Antibody Fv variants against a Staphylococcus auricularis heavy-metal-associated domain-containing protein

The target is a heavy-metal-associated domain-containing protein from Staphylococcus auricularis: MKQTKTIYLEPVKDQTEGEHIETTLTHLIGADRVAFNDNPDEIEIEFDTPMNLNTLEKTVYDLGCTVLY

The starting Fv, heavy chain (HC) and light chain (LC), each numbered sequentially: VH: EVQLQQSGPELVKPGASVKISCKASGYDFIDKGMNWMKQSPEKSLEWIGEINPKFLRTTDNQKFKAKATLTVDKSSSTAYMQLKSLTSEDSAVYYCARVPFKYWGQGTSVTVSS VL: DIVLTQSPASLAVSLGQRATISCRASESVIFYGFDVLQWYQQKPGQPPKVLIYAATYLQSGVPARFSGSGSGTDFSLNIHPVEEDDIAMYFCQQQKPFPYTFGGGTKLEIK

In silico complex, binder last:
Amino acid sequence: MKQTKTIYLEPVKDQTEGEHIETTLTHLIGADRVAFNDNPDEIEIEFDTPMNLNTLEKTVYDLGCTVLY
Amino acid sequence: EVQLQQSGPELVKPGASVKISCKASGYDFIDKGMNWMKQSPEKSLEWIGEINPKFLRTTDNQKFKAKATLTVDKSSSTAYMQLKSLTSEDSAVYYCARVPFKYWGQGTSVTVSS
Amino acid sequence: DIVLTQSPASLAVSLGQRATISCRASESVIFYGFDVLQWYQQKPGQPPKVLIYAATYLQSGVPARFSGSGSGTDFSLNIHPVEEDDIAMYFCQQQKPFPYTFGGGTKLEIK
Repeated sequence: MKQTKTIYLEPVKDQTEGEHIETTLTHLIGADRVAFNDNPDEIEIEFDTPMNLNTLEKTVYDLGCTVLY
Repeated sequence: EVQLQQSGPELVKPGASVKISCKASGYDFIDKGMNWMKQSPEKSLEWIGEINPKFLRTTDNQKFKAKATLTVDKSSSTAYMQLKSLTSEDSAVYYCARVPFKYWGQGTSVTVSS
Repeated sequence: DIVLTQSPASLAVSLGQRATISCRASESVIFYGFDVLQWYQQKPGQPPKVLIYAATYLQSGVPARFSGSGSGTDFSLNIHPVEEDDIAMYFCQQQKPFPYTFGGGTKLEIK
């Protein structure tokens, strides 16, 4: 039910962009914790139902980031 | 378990200020925004604003921007709301709540006596 | 601001029957693919207690006789069968940042 996943992306440009992404993601239904680790290219997300990884990745994409696979 | 413990009731005179506390436990305080709501006896709940304790940023309901100031103390995992220039219209129960709004404080009654 | 209009303002229902409370939003409450509409129960002297989140999801620990339905702008809370413990105020609330807004409430009584 509760999951922790890492989304890999092209590095965010600066601290302001990173804060915007974290703030937006933490307001999504079921997103419990969102943090860039020590890297601007990795977002660790702790989430629960109804949230899912596909929606999280799409949201990151919609915020203007390039999600890598 | 997540708990939000608010400070006790306040009886104050018009024109005064009051500072209400909300102590959080059972989770990492910086992980989620802390929100404040007002409930008057004859009105629905109203959202006052949110403070992000990680980045120390606030988003205020424009209606309350001149009335309420939101702050946090990360070291004690405590959020604060200061209400200033109190009038009888500010008499209400005030709640803190964490996003998502499953977790609410017990409420703090503020009575402004004329 | 998204205005939430609840109806009815007051509802009296016989024990064992169905109670239906409506919440209509002035605009869509869809936020990144989810209807961010919650239902709360509030008893005197207590904070609101969430019953339903994301329009249709039952909160853990809430009896299955509570259910939520609807999408976009029109939502309903159903209580079936109604029990004496259900005497309370009920509120809808939307969590589309920002501002968050609440419905005006519905008082449920037993006939």

Every structure and effect described here is a prediction, and none rests on a binding measurement.

1. LC Tyr57Pro replaces a CDR-L2 ring that rests against target Thr49 and Pro50. The predicted effect is neutral, so the starting design remains the reference, the best design so far. Proline makes no lasting contact with the target, which suggests that the tyrosine's packing adds little.

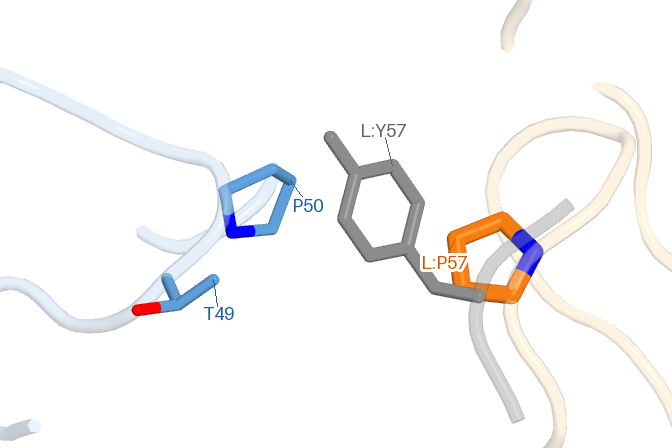
LC Tyr57Pro beside target Thr49 and Pro50, with the old side chain in gray, the new one in orange and target residues in blue. In every panel, a dashed line is a polar contact in that particular model; the text goes by what most predictions agree on, which may be fewer bonds.

2. LC Tyr100Ser shrinks a CDR-L3 residue that only grazes target His27. The prediction hardly moves, and the edit is dropped. Serine has no stable contact, while small gains and losses elsewhere may offset each other. The ring appears dispensable.

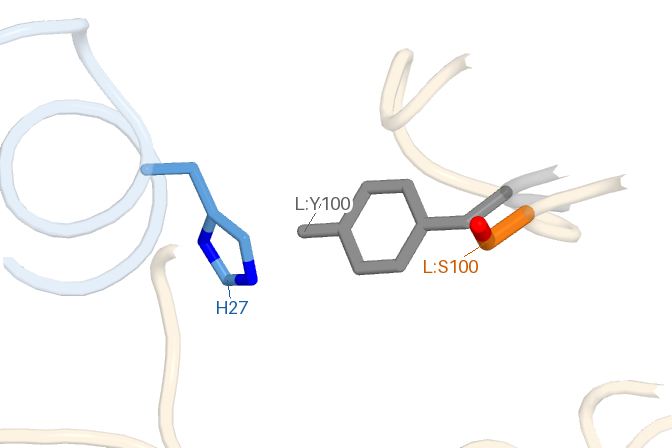
LC Tyr100Ser near target His27.

3. HC Phe55Tyr adds a hydroxyl to a CDR-H2 ring lying against target Glu19 and Glu22. Its predicted effect is neutral, and the reference stays. Tyrosine keeps the packing and adds a hydrogen bond to target Glu22, perhaps earning little because both groups could otherwise bond to water.

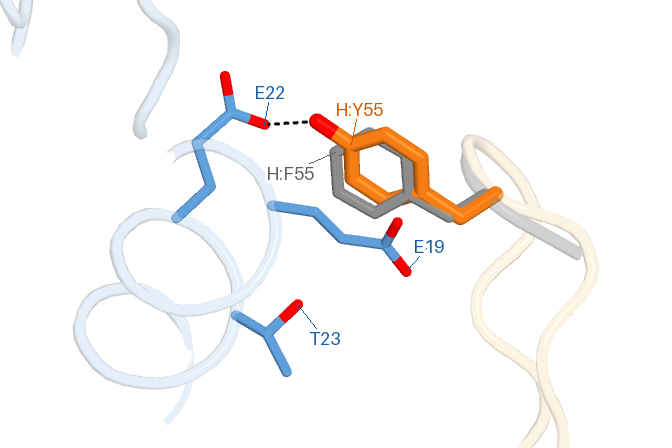
HC Phe55Tyr with target Glu19, Glu22 and Thr23.

4. LC Phe31Trp enlarges a CDR-L1 ring that touches target His27 and Leu28. The predicted effect is positive, and this variant becomes the reference. Tryptophan keeps both partners and also reaches target Thr24, so the broader indole probably covers this helix surface better. Elsewhere, HC Asn52 gains a hydrogen bond to target Thr23, HC Val99 meets target His27 and LC Ala54 meets target Ile29, while LC Tyr57 and LC Phe98 lose some packing.

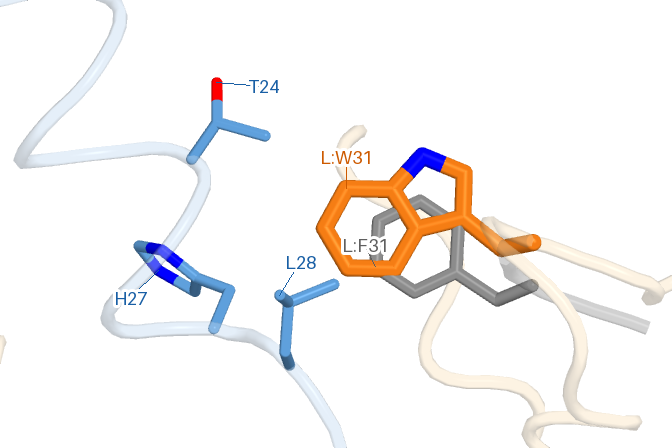
LC Phe31Trp with target Thr24, His27 and Leu28.

5. HC Arg57Lys changes the CDR-H2 residue that forms a salt bridge with target Glu19. The result is predicted to be level with the reference, which is kept. Lysine makes the same bridge, so either positively charged side chain seems to serve.

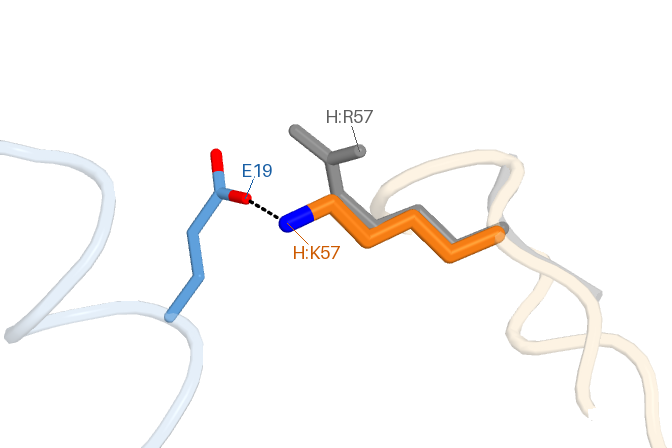
HC Arg57Lys with target Glu19.

6. HC Glu50Asn, LC Tyr32Phe and LC Phe34Lys come together. In the reference, HC Glu50 hydrogen bonds to target His27, LC Tyr32 touches target Leu28 and Thr59, and LC Phe34 covers target Ile29, Pro50 and Met51. The predicted effect is strongly negative, and the edits are discarded. The variant cannot be placed reliably on the target, so its contacts are unknown. Putting a charge on a hydrophobic patch is a plausible cause, as is altering the histidine's partner, but no edit is tested separately.

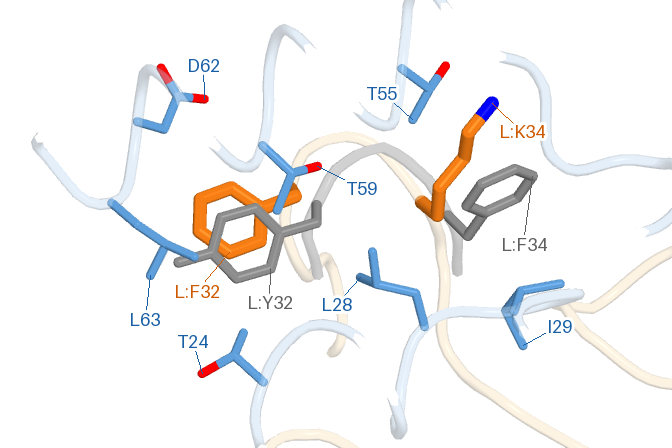
LC Tyr32Phe and LC Phe34Lys, overlaid on the reference's pose, near target Thr24, Leu28, Ile29, Thr59 and Leu63.

7. This variant combines HC Asp31Leu, HC Gly33Pro and HC Phe55Tyr. In CDR-H1, the aspartate rests on target Arg33 and the glycine has no stable contact, while the CDR-H2 phenylalanine lies against target Glu19 and Glu22. Together the edits have a positive predicted effect, and all three enter the reference. Leucine still touches target Arg33, proline now packs against target Thr26 and His27, and tyrosine hydrogen bonds to target Glu22. HC Lys32 gives up its bonds to the backbone of target Thr26 and Ala31. Proline may fill a gap and stiffen the loop, though the credit cannot be divided. The tyrosine edit alone is neutral in variant 3.

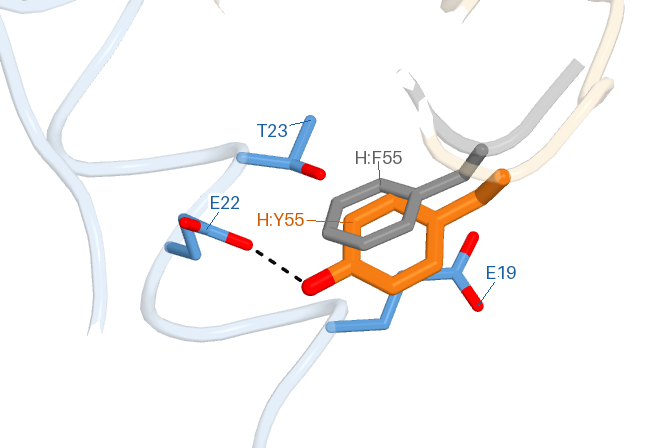
HC Phe55Tyr in the combined variant, with target Glu19, Glu22 and Thr23.

8. LC Gln59Lys adds a charge at a CDR-L2 position with no lasting target contact. Here the predicted effect is negative, so glutamine stays. Lysine makes no stable contact either, but LC Phe34, LC Tyr53 and LC Ala54 all lose touch with target Ile29. The cost may come from an indirect shift, which the edited residue's own contacts do not explain.

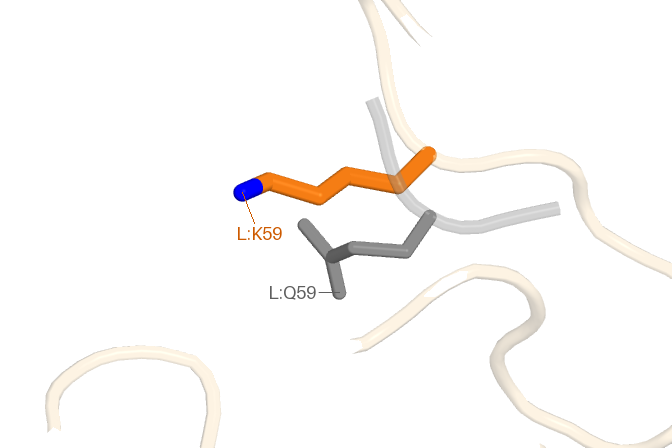
LC Gln59Lys, with no target residue near enough to draw.

9. HC Pro33Tyr puts a large aromatic where proline meets target Thr26 and His27. A large negative effect is predicted, and proline is retained. Tyrosine keeps those partners and hydrogen bonds to target Thr23, but HC Val99 loses target His27 and LC Trp31 loses target Thr24. The ring may push its neighbors off the helix, and the loop may also miss proline's rigidity.

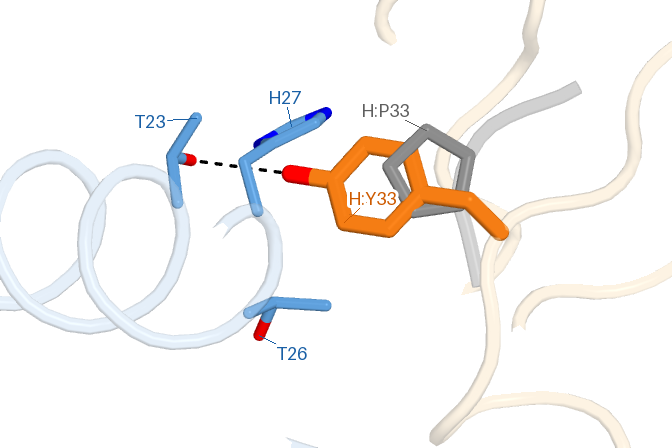
HC Pro33Tyr with target Thr23, Thr26 and His27.

10. HC Pro33Asp is joined by LC Phe34Trp and LC Phe98Leu. The proline touches target Thr26 and His27, LC Phe34 covers target Ile29, Pro50 and Met51, and LC Phe98 just brushes target His27. The predicted effect is sharply negative, leaving the reference unchanged. Aspartate hydrogen bonds to target His27 but loses Thr26, tryptophan misses target Met51, and leucine has no stable contact. Losing proline could again be the trouble, but the other edits may share the blame.

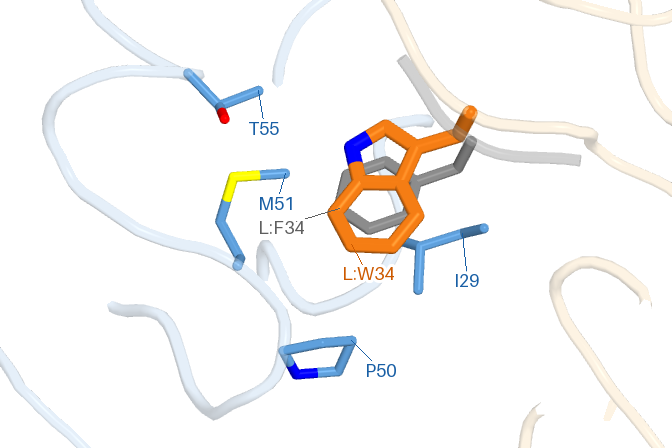
LC Phe34Trp with target Ile29, Pro50, Met51 and Thr55.

11. LC Ala54Phe enlarges a small CDR-L2 residue sitting against target Ile29. The edit has a negative predicted effect and is not kept. Phenylalanine reaches target Leu28 as well as Ile29, but LC Tyr32 loses target Leu28, LC Phe34 loses target Pro50 and HC Pro33 loses target Thr26. The new ring probably crowds a surface that other residues already cover.

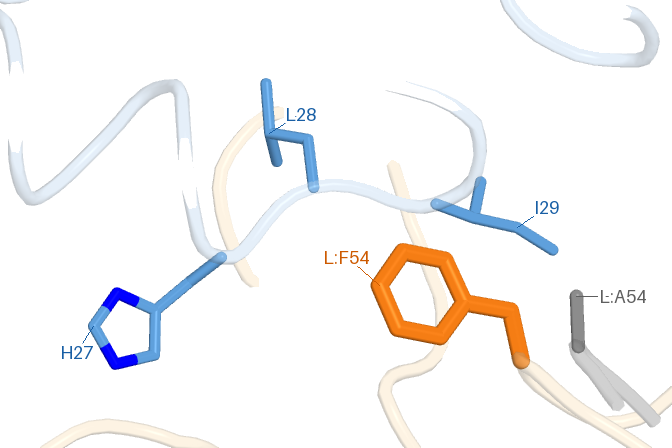
LC Ala54Phe with target His27, Leu28 and Ile29.

12. HC Lys32Glu, LC Tyr57Phe and LC Tyr100Arg are made at once. The lysine hydrogen bonds to the backbone of target Asp32, LC Tyr57 rests on target Pro50, and LC Tyr100 skims target His27. Their combined predicted effect is negative, and the reference stands. Glutamate bonds to the backbone of target Arg33 but sits near the like charge of target Asp32. Phenylalanine touches target Thr49 and Pro50, and arginine only skims target His27. Charge repulsion is a reasonable suspect, despite a new salt bridge from HC Arg98 to target Asp32, but no variant isolates it.

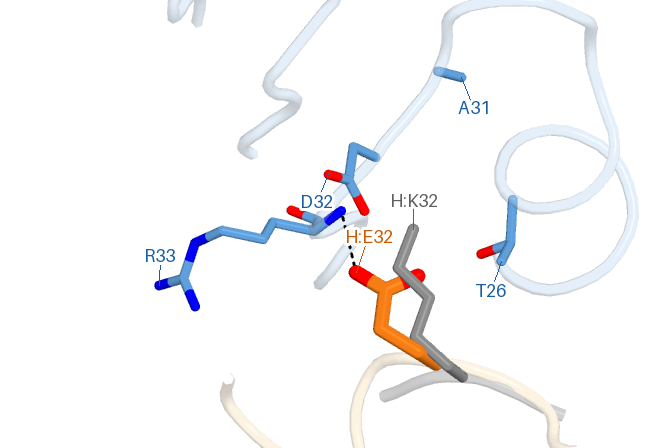
HC Lys32Glu with target Thr26, Ala31, Asp32 and Arg33.

13. HC Val99Ile lengthens a CDR-H3 side chain that leans on target His27. The predicted effect is neutral, so valine remains. Isoleucine touches target Thr26 as well. There seems to be room for the extra carbon, with no clear reward for filling it.

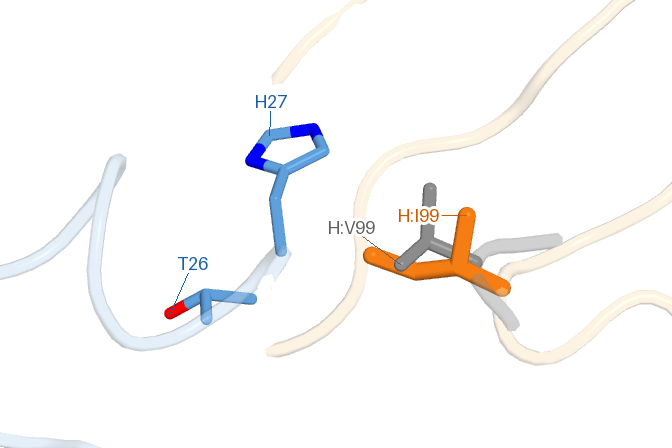
HC Val99Ile with target Thr26 and His27.

14. LC Trp31Tyr replaces the indole spanning target Thr24, His27 and Leu28. The predicted effect comes out negative, and tryptophan stays. Tyrosine holds on to target Leu28 alone. Since phenylalanine also trails tryptophan in variant 4, ring area probably matters more here than simply being aromatic.

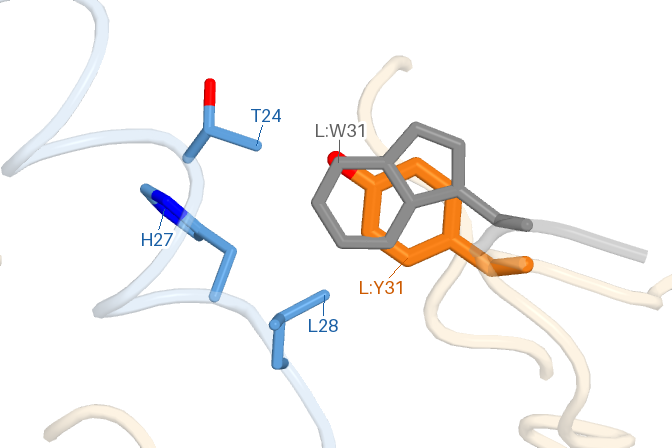
LC Trp31Tyr with target Thr24, His27 and Leu28.

15. LC Pro97Lys changes a CDR-L3 residue that has no stable target contact in the reference. A positive effect is predicted, making this variant the new reference. Lysine has no stable contact either, so the contacts do not explain the gain. Altered loop flexibility or long-range electrostatics are only guesses.

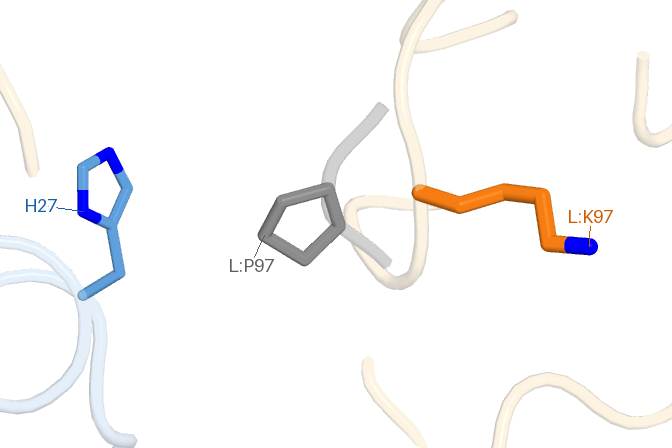
LC Pro97Lys near target His27.

16. HC Pro33Thr, HC Val99Asn and LC Trp31Met all replace residues that touch target His27. The proline also meets target Thr26, and the tryptophan target Thr24 and Leu28. The predicted effect is strongly negative, and none is carried forward. Threonine and methionine make only glancing contact, while asparagine trades packing for a hydrogen bond to the backbone of target Thr26. The snug fit around the histidine appears to be lost, though each edit's share is unknown.

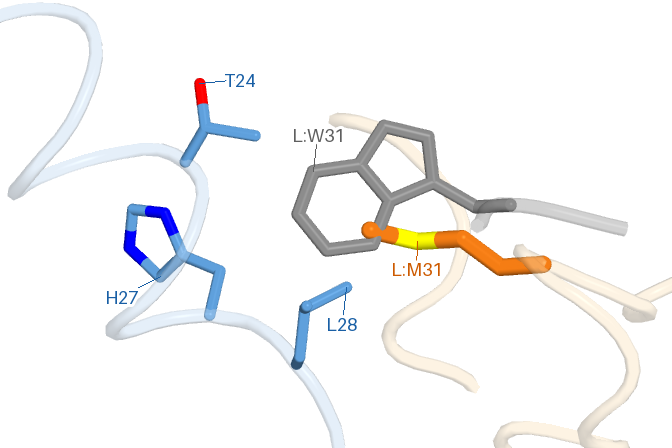
LC Trp31Met with target Thr24, His27 and Leu28.

The best design overall is variant 15, predicted to be far better than the start. It carries HC Asp31Leu, HC Gly33Pro, HC Phe55Tyr, LC Phe31Trp and LC Pro97Lys: VH: EVQLQQSGPELVKPGASVKISCKASGYDFILKPMNWMKQSPEKSLEWIGEINPKYLRTTDNQKFKAKATLTVDKSSSTAYMQLKSLTSEDSAVYYCARVPFKYWGQGTSVTVSS VL: DIVLTQSPASLAVSLGQRATISCRASESVIWYGFDVLQWYQQKPGQPPKVLIYAATYLQSGVPARFSGSGSGTDFSLNIHPVEEDDIAMYFCQQQKKFPYTFGGGTKLEIK

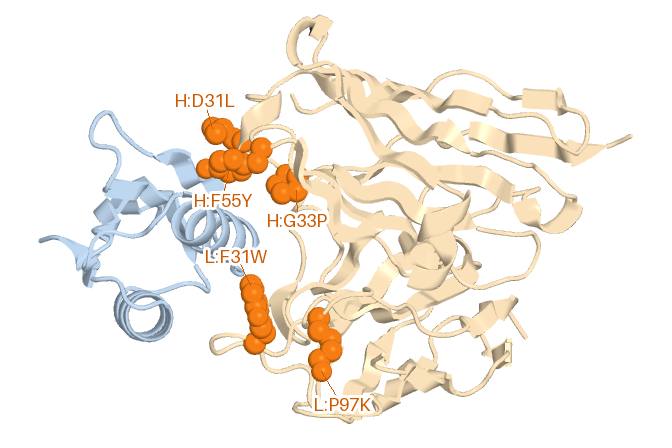
The whole final complex, with the target in pale blue, the binder in pale orange and side chains that differ from the start as orange spheres.

Against this target, the predictions favor close, mostly nonpolar packing around target His27, Leu28 and Ile29. That means a broad indole at LC 31, proline at HC 33 and valine or isoleucine at HC 99, with HC Glu50 supplying a hydrogen bond to the histidine. LC Tyr32, LC Phe34 and LC Tyr53 extend the aromatic cover across target Leu28, Ile29, Pro50 and Met51, and nearby LC 54 does better small. Target Glu19 and Glu22 are met by positive charges at HC 57 and HC 54, with a ring at HC 55. Lysine is also favored at LC 97, for no reason visible in the contacts, while LC 57 and LC 100 each tolerate losing their ring.

The predictions argue against smaller side chains at LC 31, bulky rings at HC 33 or LC 54, and lysine at LC 59. Less certainly, since the edits come in groups, they disfavor a charge at LC 34, an acid at HC 32 beside target Asp32, and polar replacements for the packing around target His27. A new hydrogen bond is not predicted to make up for disturbing that fit.